Mutating a Minibinder Against a DUF4919 Protein

The starting design is a 70-residue minibinder that lays two helices against a largely helical surface of its target, a DUF4919 domain-containing protein from Bacteroidota. All structures and outcomes here are computed predictions, not laboratory measurements.

Target: MIILEDYPFSIEQVFFTAIAYKEMDELEKSLVFFNKYYMLIETILSSGDGLSPETAMVVLNTSDEYSVINAIGFQAEMQSLTRINGKNYDIIKLFENDYNIEELYFDIDLFFGKWK

Starting design: LRDRLIDFRLRQYAWLAEEADEKVAKLILKNVKDLKEEAEADFPGYSTEEIEELIDALEDKIEELQAENN

Predicted starting complex, target first:
Amino acid sequence: MIILEDYPFSIEQVFFTAIAYKEMDELEKSLVFFNKYYMLIETILSSGDGLSPETAMVVLNTSDEYSVINAIGFQAEMQSLTRINGKNYDIIKLFENDYNIEELYFDIDLFFGKWK
Amino acid sequence: LRDRLIDFRLRQYAWLAEEADEKVAKLILKNVKDLKEEAEADFPGYSTEEIEELIDALEDKIEELQAENN
């Protein structure tokens, strides 16, 4: 029994747990964690389409931004912090992709300045 | 973008299926059938052909594994 209240459970940690179980030939446990990972990603994707500051995807930490980008098959080229109308956003510029999306907006106000 | 998550889920299920025994293959099959229903419900224009191909492959694999136990 593992207690995780000392640090937040991250989507990246769920993904790596799923991979670790696959490598240990614990395929049933791997499947459970892959499904948990996808549910968490879907929650973020449902918060916005990321195509504008007004429809930015809402995240609770920086690593979740990259987890989402990887899960939908994109590659992050560059990250920048931008302030728009007093709100803070991470803008992730993407390498060439089949959707022709140049960048994604992530709303970081929930955690910006809080975890330093 | 949510339809891209269906593609990624399908690839991961296929990856797990490569080494699955009969029990795990049946669990994956249930999940892939659920994925097909989700795709049909949420994305009417999404082609389920690759999902159906994995379902067929899993059913064949399960039959093969069952035959090995006989």
């Amino acid at each position: 029994m593992i207690i995780l209240e000392d640090y937040p459970f991250s989507i990246e940690q769920v993904f790596f747990t799923a991979i670790a179980y696959k490598e240990m030939d614990e395929l049933e446990k791997s499947l459970v964690f892959f499904n948990k990972y996808y549910m968490l990603i879907e929650t973020i994707l449902s918060s916005g389409d990321g195509l504008s500051p007004e429809t930015a995807m809402v995240v609770l930490n920086t690593s979740d931004e990259y987890s989402v980008i990887n899960a939908i098959g994109f590659q992050a080229e560059m990250q920048s912090l931008t302030r728009i109308n007093g709100k803070n956003y991470d803008i992730i510029k993407l390498f060439e992709n089949d959707y022709n999306i140049e960048e994604l907006y992530f709303d970081i106000d929930l955690f910006f300045g809080k975890w330093k | 973008l949510r339809d891209r998550l269906i593609d990624f889920r399908l690839r991961q299920y296929a990856w797990l299926a490569e080494e699955a025994d009969e029990k795990v293959a049946k669990l994956i099959l249930k999940n892939v059938k659920d994925l097909k229903e989700e795709a049909e419900a949420d994305f009417p224009g999404y082609s389920t052909e690759e999902i159906e191909e994995l379902i067929d492959a899993l059913e064949d694999k399960i039959e093969e594994l069952q035959a090995e136990n006989n």

Along the binder's first helix, Arg4 meets target Ile72 and Tyr99, Leu5 and Phe8 lie near target Ala71, and Trp15 and Leu16 cover target Phe34. From the second helix, Ile28 touches target Leu31 and Lys23 pairs with target Glu28. Each mutant is compared with the parent sequence, the best design so far.

R4I/R9M/I28W is predicted to be very harmful. Binder Arg4 had hydrogen-bonded to the backbone of target Ile72, while Arg9 and Ile28 rested on target Tyr38 and Leu31. The mutant has no reliable placement, and no single mutation can be blamed.

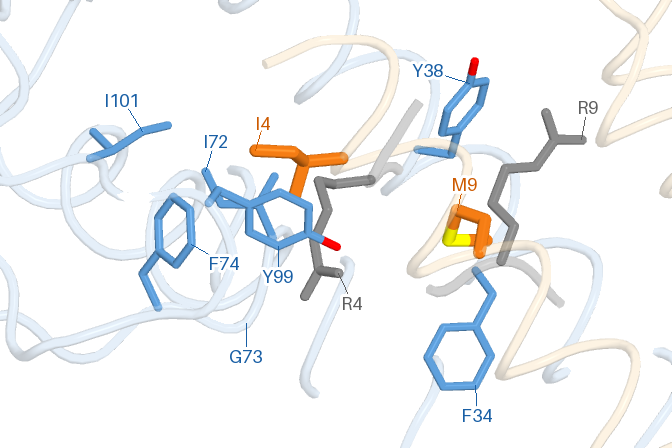
R4I and R9M near target Tyr38, Ile72 and Tyr99, with old side chains gray, new ones orange and target residues blue. In every panel, a dashed line is a polar contact in that particular model; the text follows the consensus of the predictions, so the two can differ.

F8I is computed to be neutral. In the first helix, the binder trades a contact with target Ala71 for contacts with Tyr38 and Ile72, apparently an even exchange.

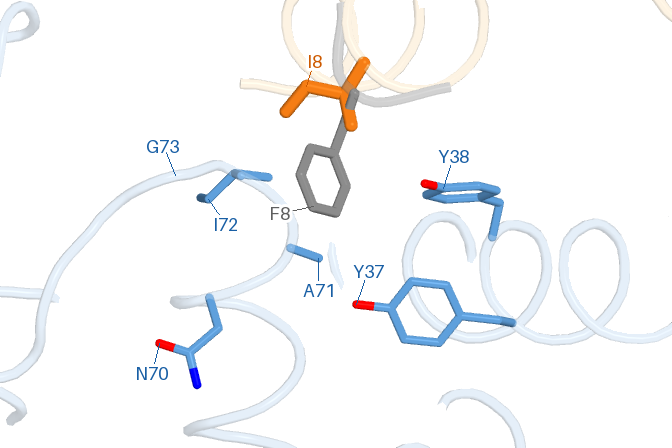
F8I beside target Tyr38, Ala71 and Ile72.

For Q12P/L27E/I28L, the prediction is little change. Binder Pro12 retains target Phe34 and adds Tyr38, and Leu28 retains target Leu31. Binder Glu27 approaches the like charge of target Glu28, so gains and costs may cancel. The starting design remains the parent.

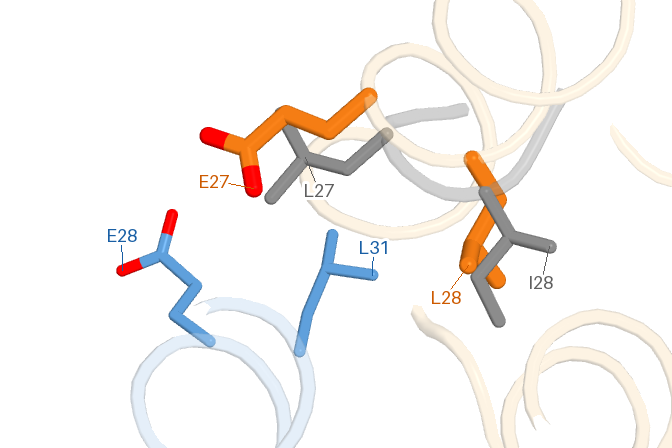
L27E and I28L with target Glu28 and Leu31.

D7P is predicted to be helpful and is carried forward. Neither side chain makes a lasting target contact, but binder Phe8 and Tyr13 now reach target Tyr38, and Leu5 exchanges target Leu45 for Ala71. Proline restricts the backbone, and near the start of this helix it may adjust how its neighbors sit.

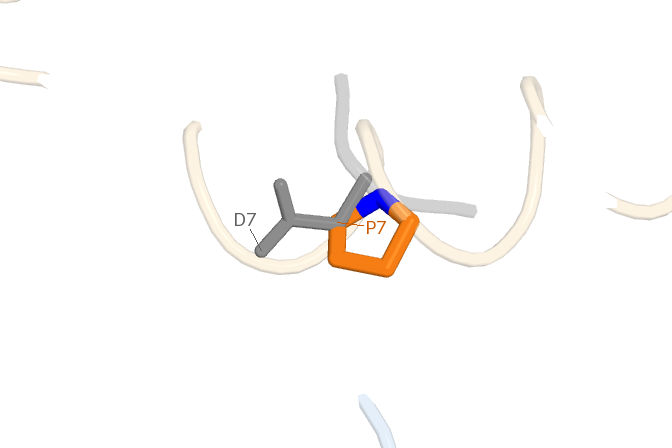
D7P, with no target residue close enough to draw.

R4Y/L5M/R9Y is computed to be highly unfavorable. The mutations replace binder side chains that lay against target Ile72, Ile41 and Tyr38, respectively, and Arg4 had also paired with target Asp98. No dependable complex emerges to show what fails.

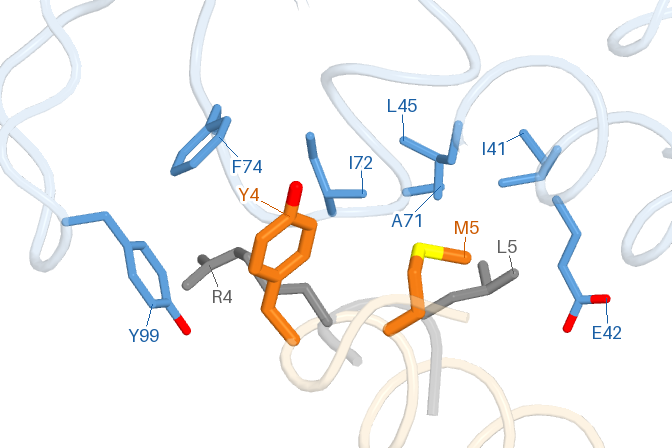
R4Y and L5M near target Ile41, Ile72 and Tyr99.

N31L is predicted to be harmful. In the second helix, binder Asn31 had hydrogen-bonded to target Asn35. Leucine touches target Leu31 instead, which probably does not repay the loss of a polar partner for Asn35.

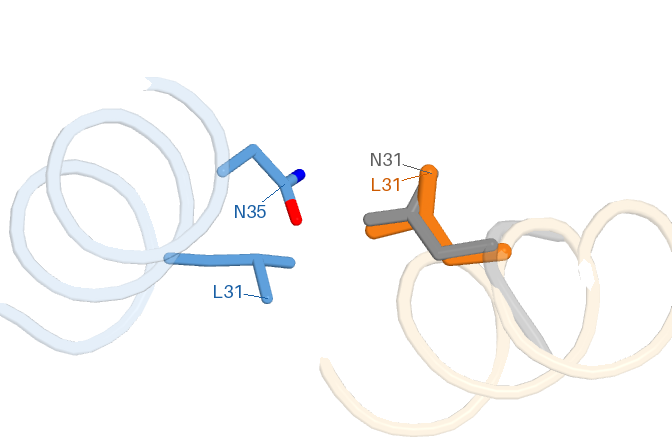
N31L with target Leu31 and Asn35.

E38K comes out as harmless in the prediction. It removes a like-charge approach between the binder's second helix and target Glu42, but the lysine only grazes that residue and forms no salt bridge.

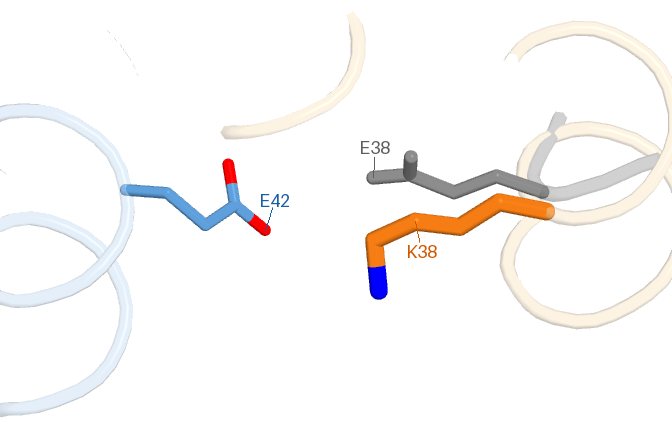
E38K near target Glu42.

Q12H has a neutral computed effect. In the first helix, histidine keeps glutamine's contacts with target Phe34 and Tyr38, reaches Phe15 and hydrogen-bonds to Tyr38. Binder Phe8 and Tyr13 lose contacts, perhaps offsetting the gain.

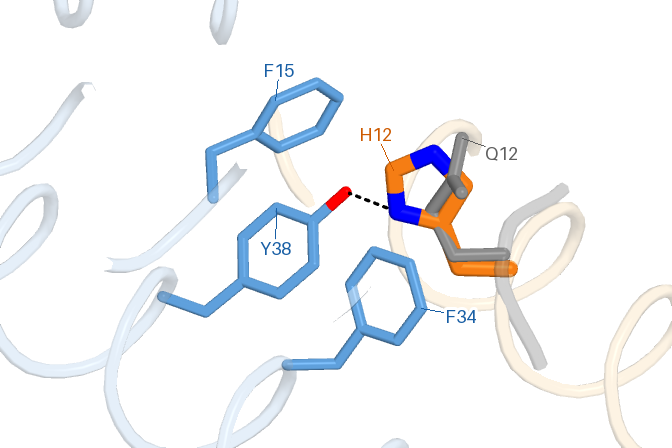
Q12H among target Phe15, Phe34 and Tyr38.

E19D is predicted to be harmless. At the end of the first helix, the shorter acid keeps the salt bridge to target Lys22 and avoids target Asp25, without evident benefit.

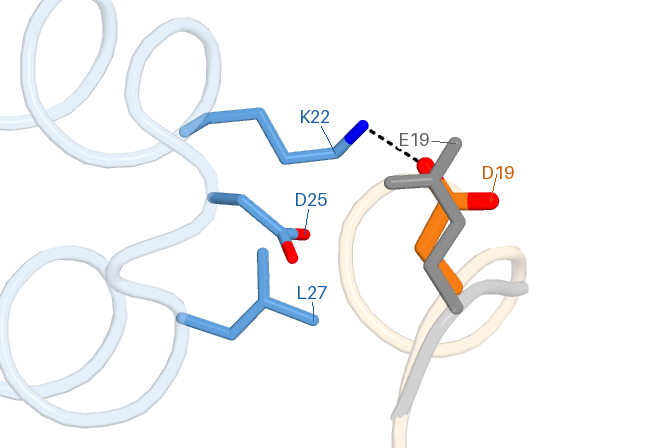
E19D with target Lys22 and Asp25.

I28F is computed to be unfavorable. Both side chains touch target Leu31, but the mutant loses the salt bridge from binder Glu19 to target Lys22. The larger ring may displace this end of the binder.

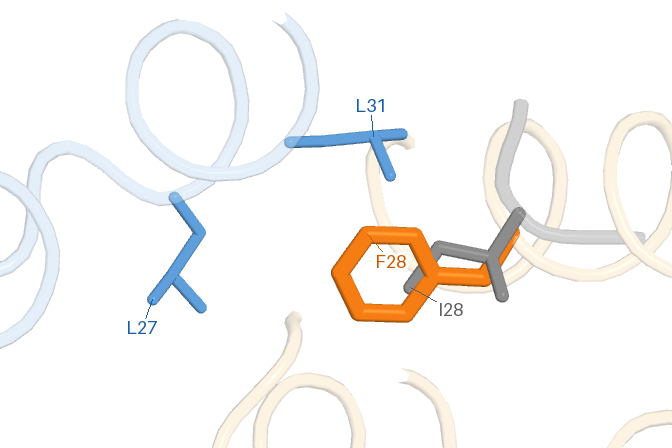
I28F beside target Leu27 and Leu31.

With L5F, the prediction hardly moves. The ring retains target Ile41, Glu42 and Ala71 and adds Tyr37, Tyr38 and Leu45. Binder Phe8 meanwhile loses Tyr38, suggesting that the two rings compete for the same surface.

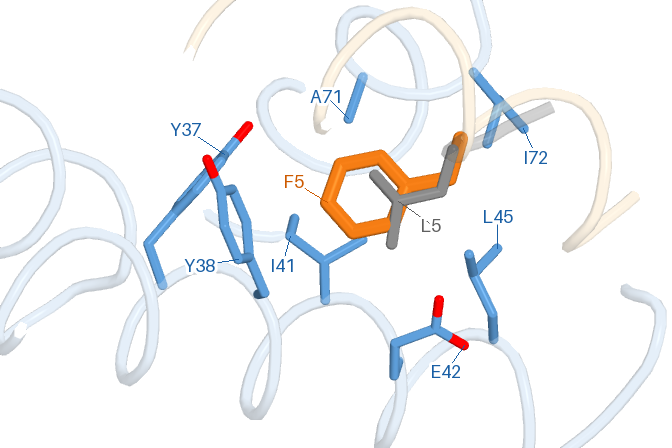
L5F among target Tyr37, Tyr38, Ile41, Leu45 and Ala71.

R4Y alone is predicted to be harmless. Tyrosine gives up arginine's hydrogen bond to target Ile72 and salt bridge to Asp98, but still covers Ile72, Phe74 and Tyr99. Packing therefore seems to matter more here than charge, and the failure of R4Y/L5M/R9Y must involve at least one of the other mutations.

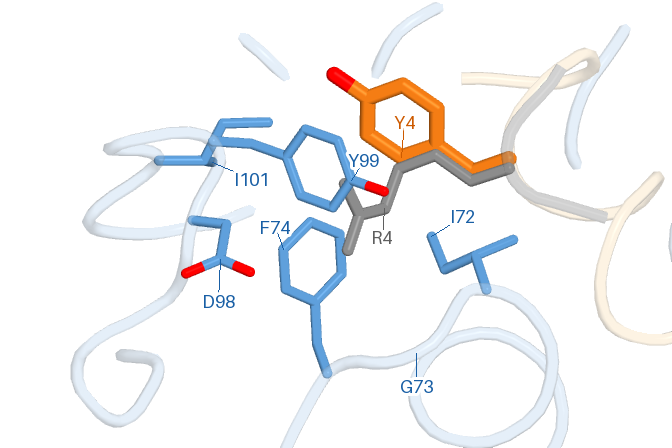
R4Y with target Ile72, Phe74, Asp98 and Tyr99.

R2K is computed to make little difference. In the binder's N-terminal loop, lysine keeps target Leu45 and hydrogen-bonds to Ser46. The salt bridge to target Glu42 passes to binder Arg9, which may compensate.

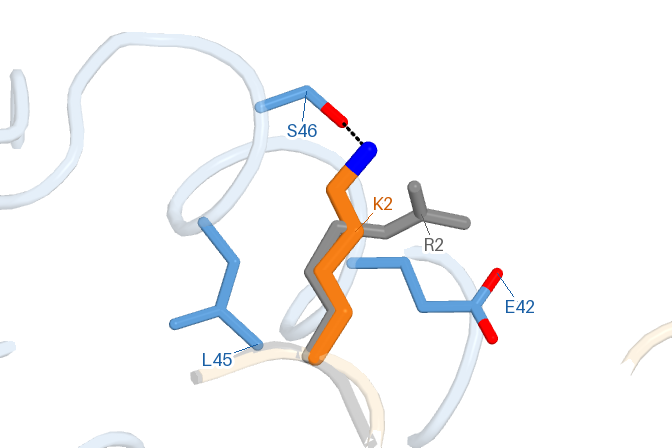
R2K near target Glu42, Leu45 and Ser46.

L1H/E19D/L27Q is computed to be favorable and becomes the parent sequence. Binder His1 keeps target Ile72, leaves Phe74 and Tyr99, and hydrogen-bonds to the Asp49 backbone, while binder Arg4 loses its polar contacts. Binder Asp19 still pairs with target Lys22, and Gln27 adds a hydrogen bond to target Glu28, a better chemical match for that acid than leucine. E19D was neutral alone, but the credit cannot be divided further.

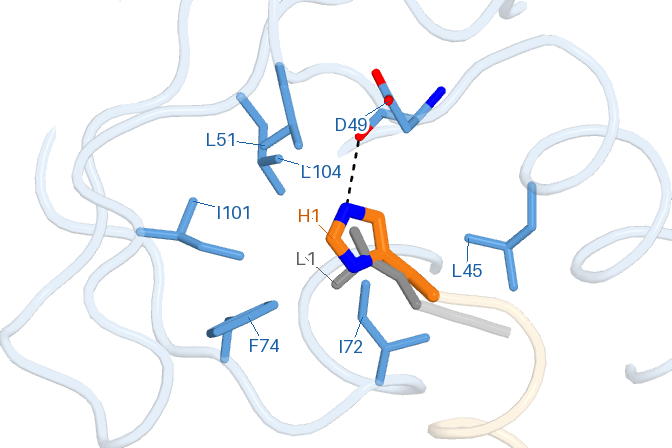
L1H near target Asp49, Ile72 and Phe74.

R2D is predicted to be helpful and joins the parent sequence. Aspartate stays against target Leu45 but gives up the salt bridge to Glu42, and binder His1 leaves target Asp49 and Ile72. These losses do not explain the improvement, though they suggest that those contacts are dispensable.

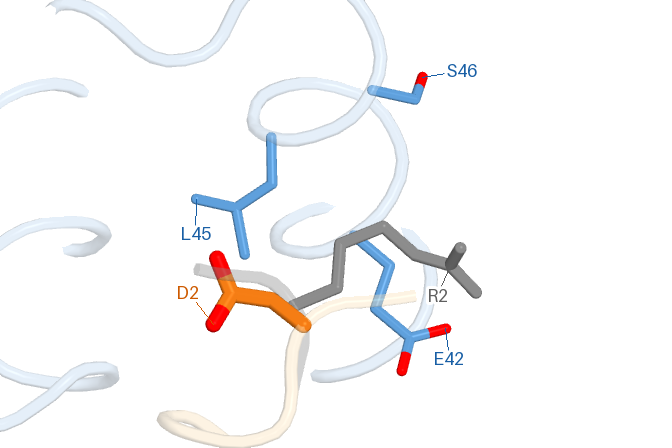
R2D with target Glu42, Leu45 and Ser46.

R4Q/F8P/A20P is predicted to be severely harmful. Binder Arg4 had covered target Ile72 and Tyr99, Phe8 had nestled among target Phe15, Tyr37, Tyr38 and Ala71, and Ala20, in the loop between the helices, had just brushed target Leu27. The mutant cannot be placed with confidence. Lost packing and backbone strain from the prolines could each contribute.

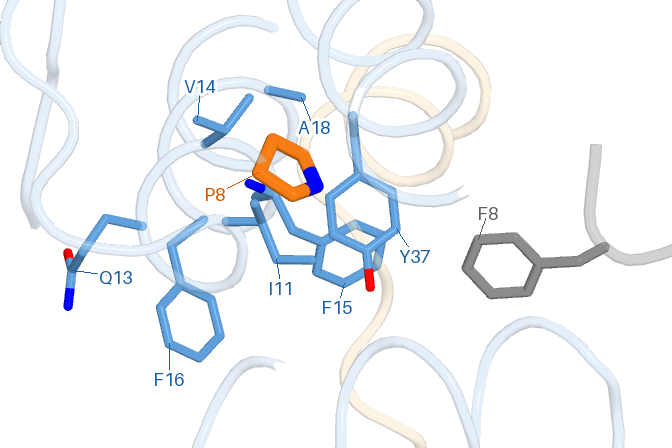
F8P, with the mutant laid onto the parent's pose, near target Phe15 and Tyr37.

F8I, made in the current parent, is computed to be unfavorable. Isoleucine keeps target Ala71 but loses Phe15, Tyr37 and Tyr38. The same mutation was neutral in the starting design, where binder Phe8 did not touch these aromatic residues, so its cost appears to depend on how well the ring is seated.

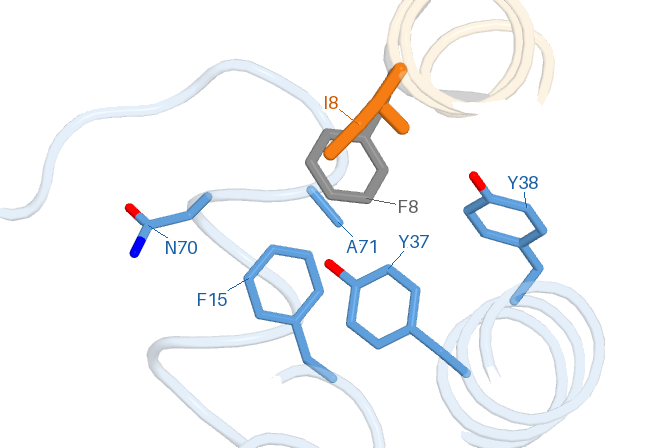
F8I among target Phe15, Tyr37, Tyr38 and Ala71.

F8Y/D19Y/K23H has a strongly unfavorable computed effect. Binder Tyr8 holds only target Tyr38. Binder Tyr19 leans on target Lys22 and Leu27, and His23 hydrogen-bonds to target Glu28, each in place of a salt bridge. Poorer aromatic packing, lost charge pairing or both may be responsible.

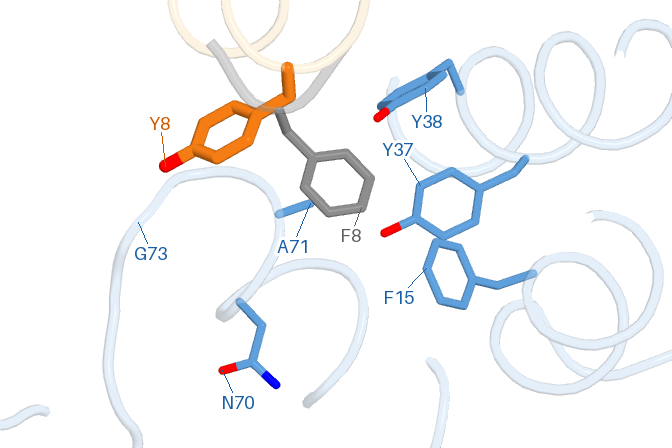
F8Y among target Phe15, Tyr37, Tyr38 and Ala71.

R4A is predicted to be very harmful. Alanine touches target Ile72 but no longer reaches Tyr99, and binder Phe8 and Tyr13 lose target Phe15 and Tyr38, respectively. Since tyrosine was tolerated in an earlier parent, this position probably needs reach and bulk more than positive charge.

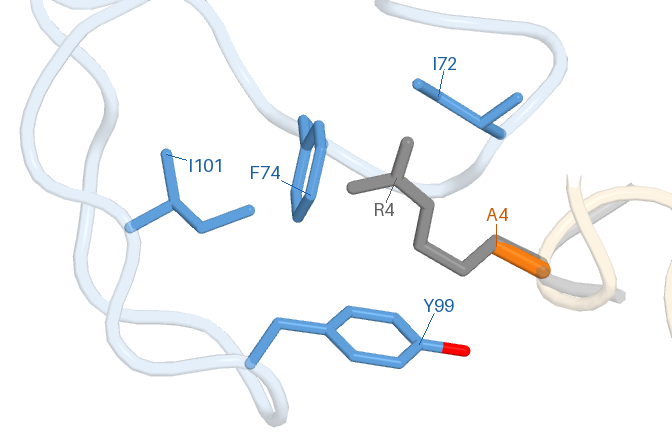
R4A with target Ile72, Phe74 and Tyr99.

The best design carries L1H/R2D/D7P/E19D/L27Q. It is predicted to be far better than the start, and its interface is modelled with confidence. There, binder His1 hydrogen-bonds to target Glu42 and Arg9 forms a salt bridge with the same residue.

Best design: HDDRLIPFRLRQYAWLAEDADEKVAKQILKNVKDLKEEAEADFPGYSTEEIEELIDALEDKIEELQAENN

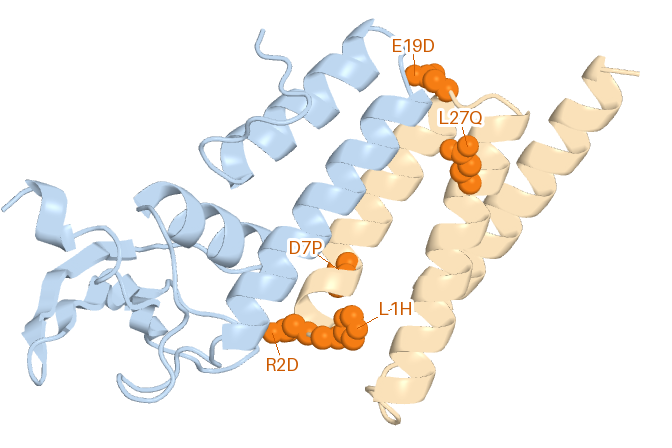
The final complex, with the target pale blue, the binder pale orange and side chains that differ from the start as orange spheres.

For this target, the predictions favor a first helix with a large side chain at binder position 4, reaching target Ile72 and Tyr99, and phenylalanine at 8, among target Phe15, Tyr37, Tyr38 and Ala71. Proline at 7 appears to help indirectly. Binder position 5 accepts leucine or phenylalanine against target Ile41. Binder Tyr13, Trp15 and Leu16 extend the packing across target Leu31 and Phe34, though they were never varied.

Elsewhere, the predictions favor a modest aliphatic side chain at binder position 28, a hydrogen-bonding residue at 31 for target Asn35, and aspartate at 2. An acid at binder position 19 for target Lys22, lysine at 23 and glutamine at 27 for target Glu28 are chemically sensible, but their support comes only from combined mutations. The changes to avoid are shrinking position 4, removing a well-seated Phe8, putting a bulky ring at 28 and making 31 nonpolar.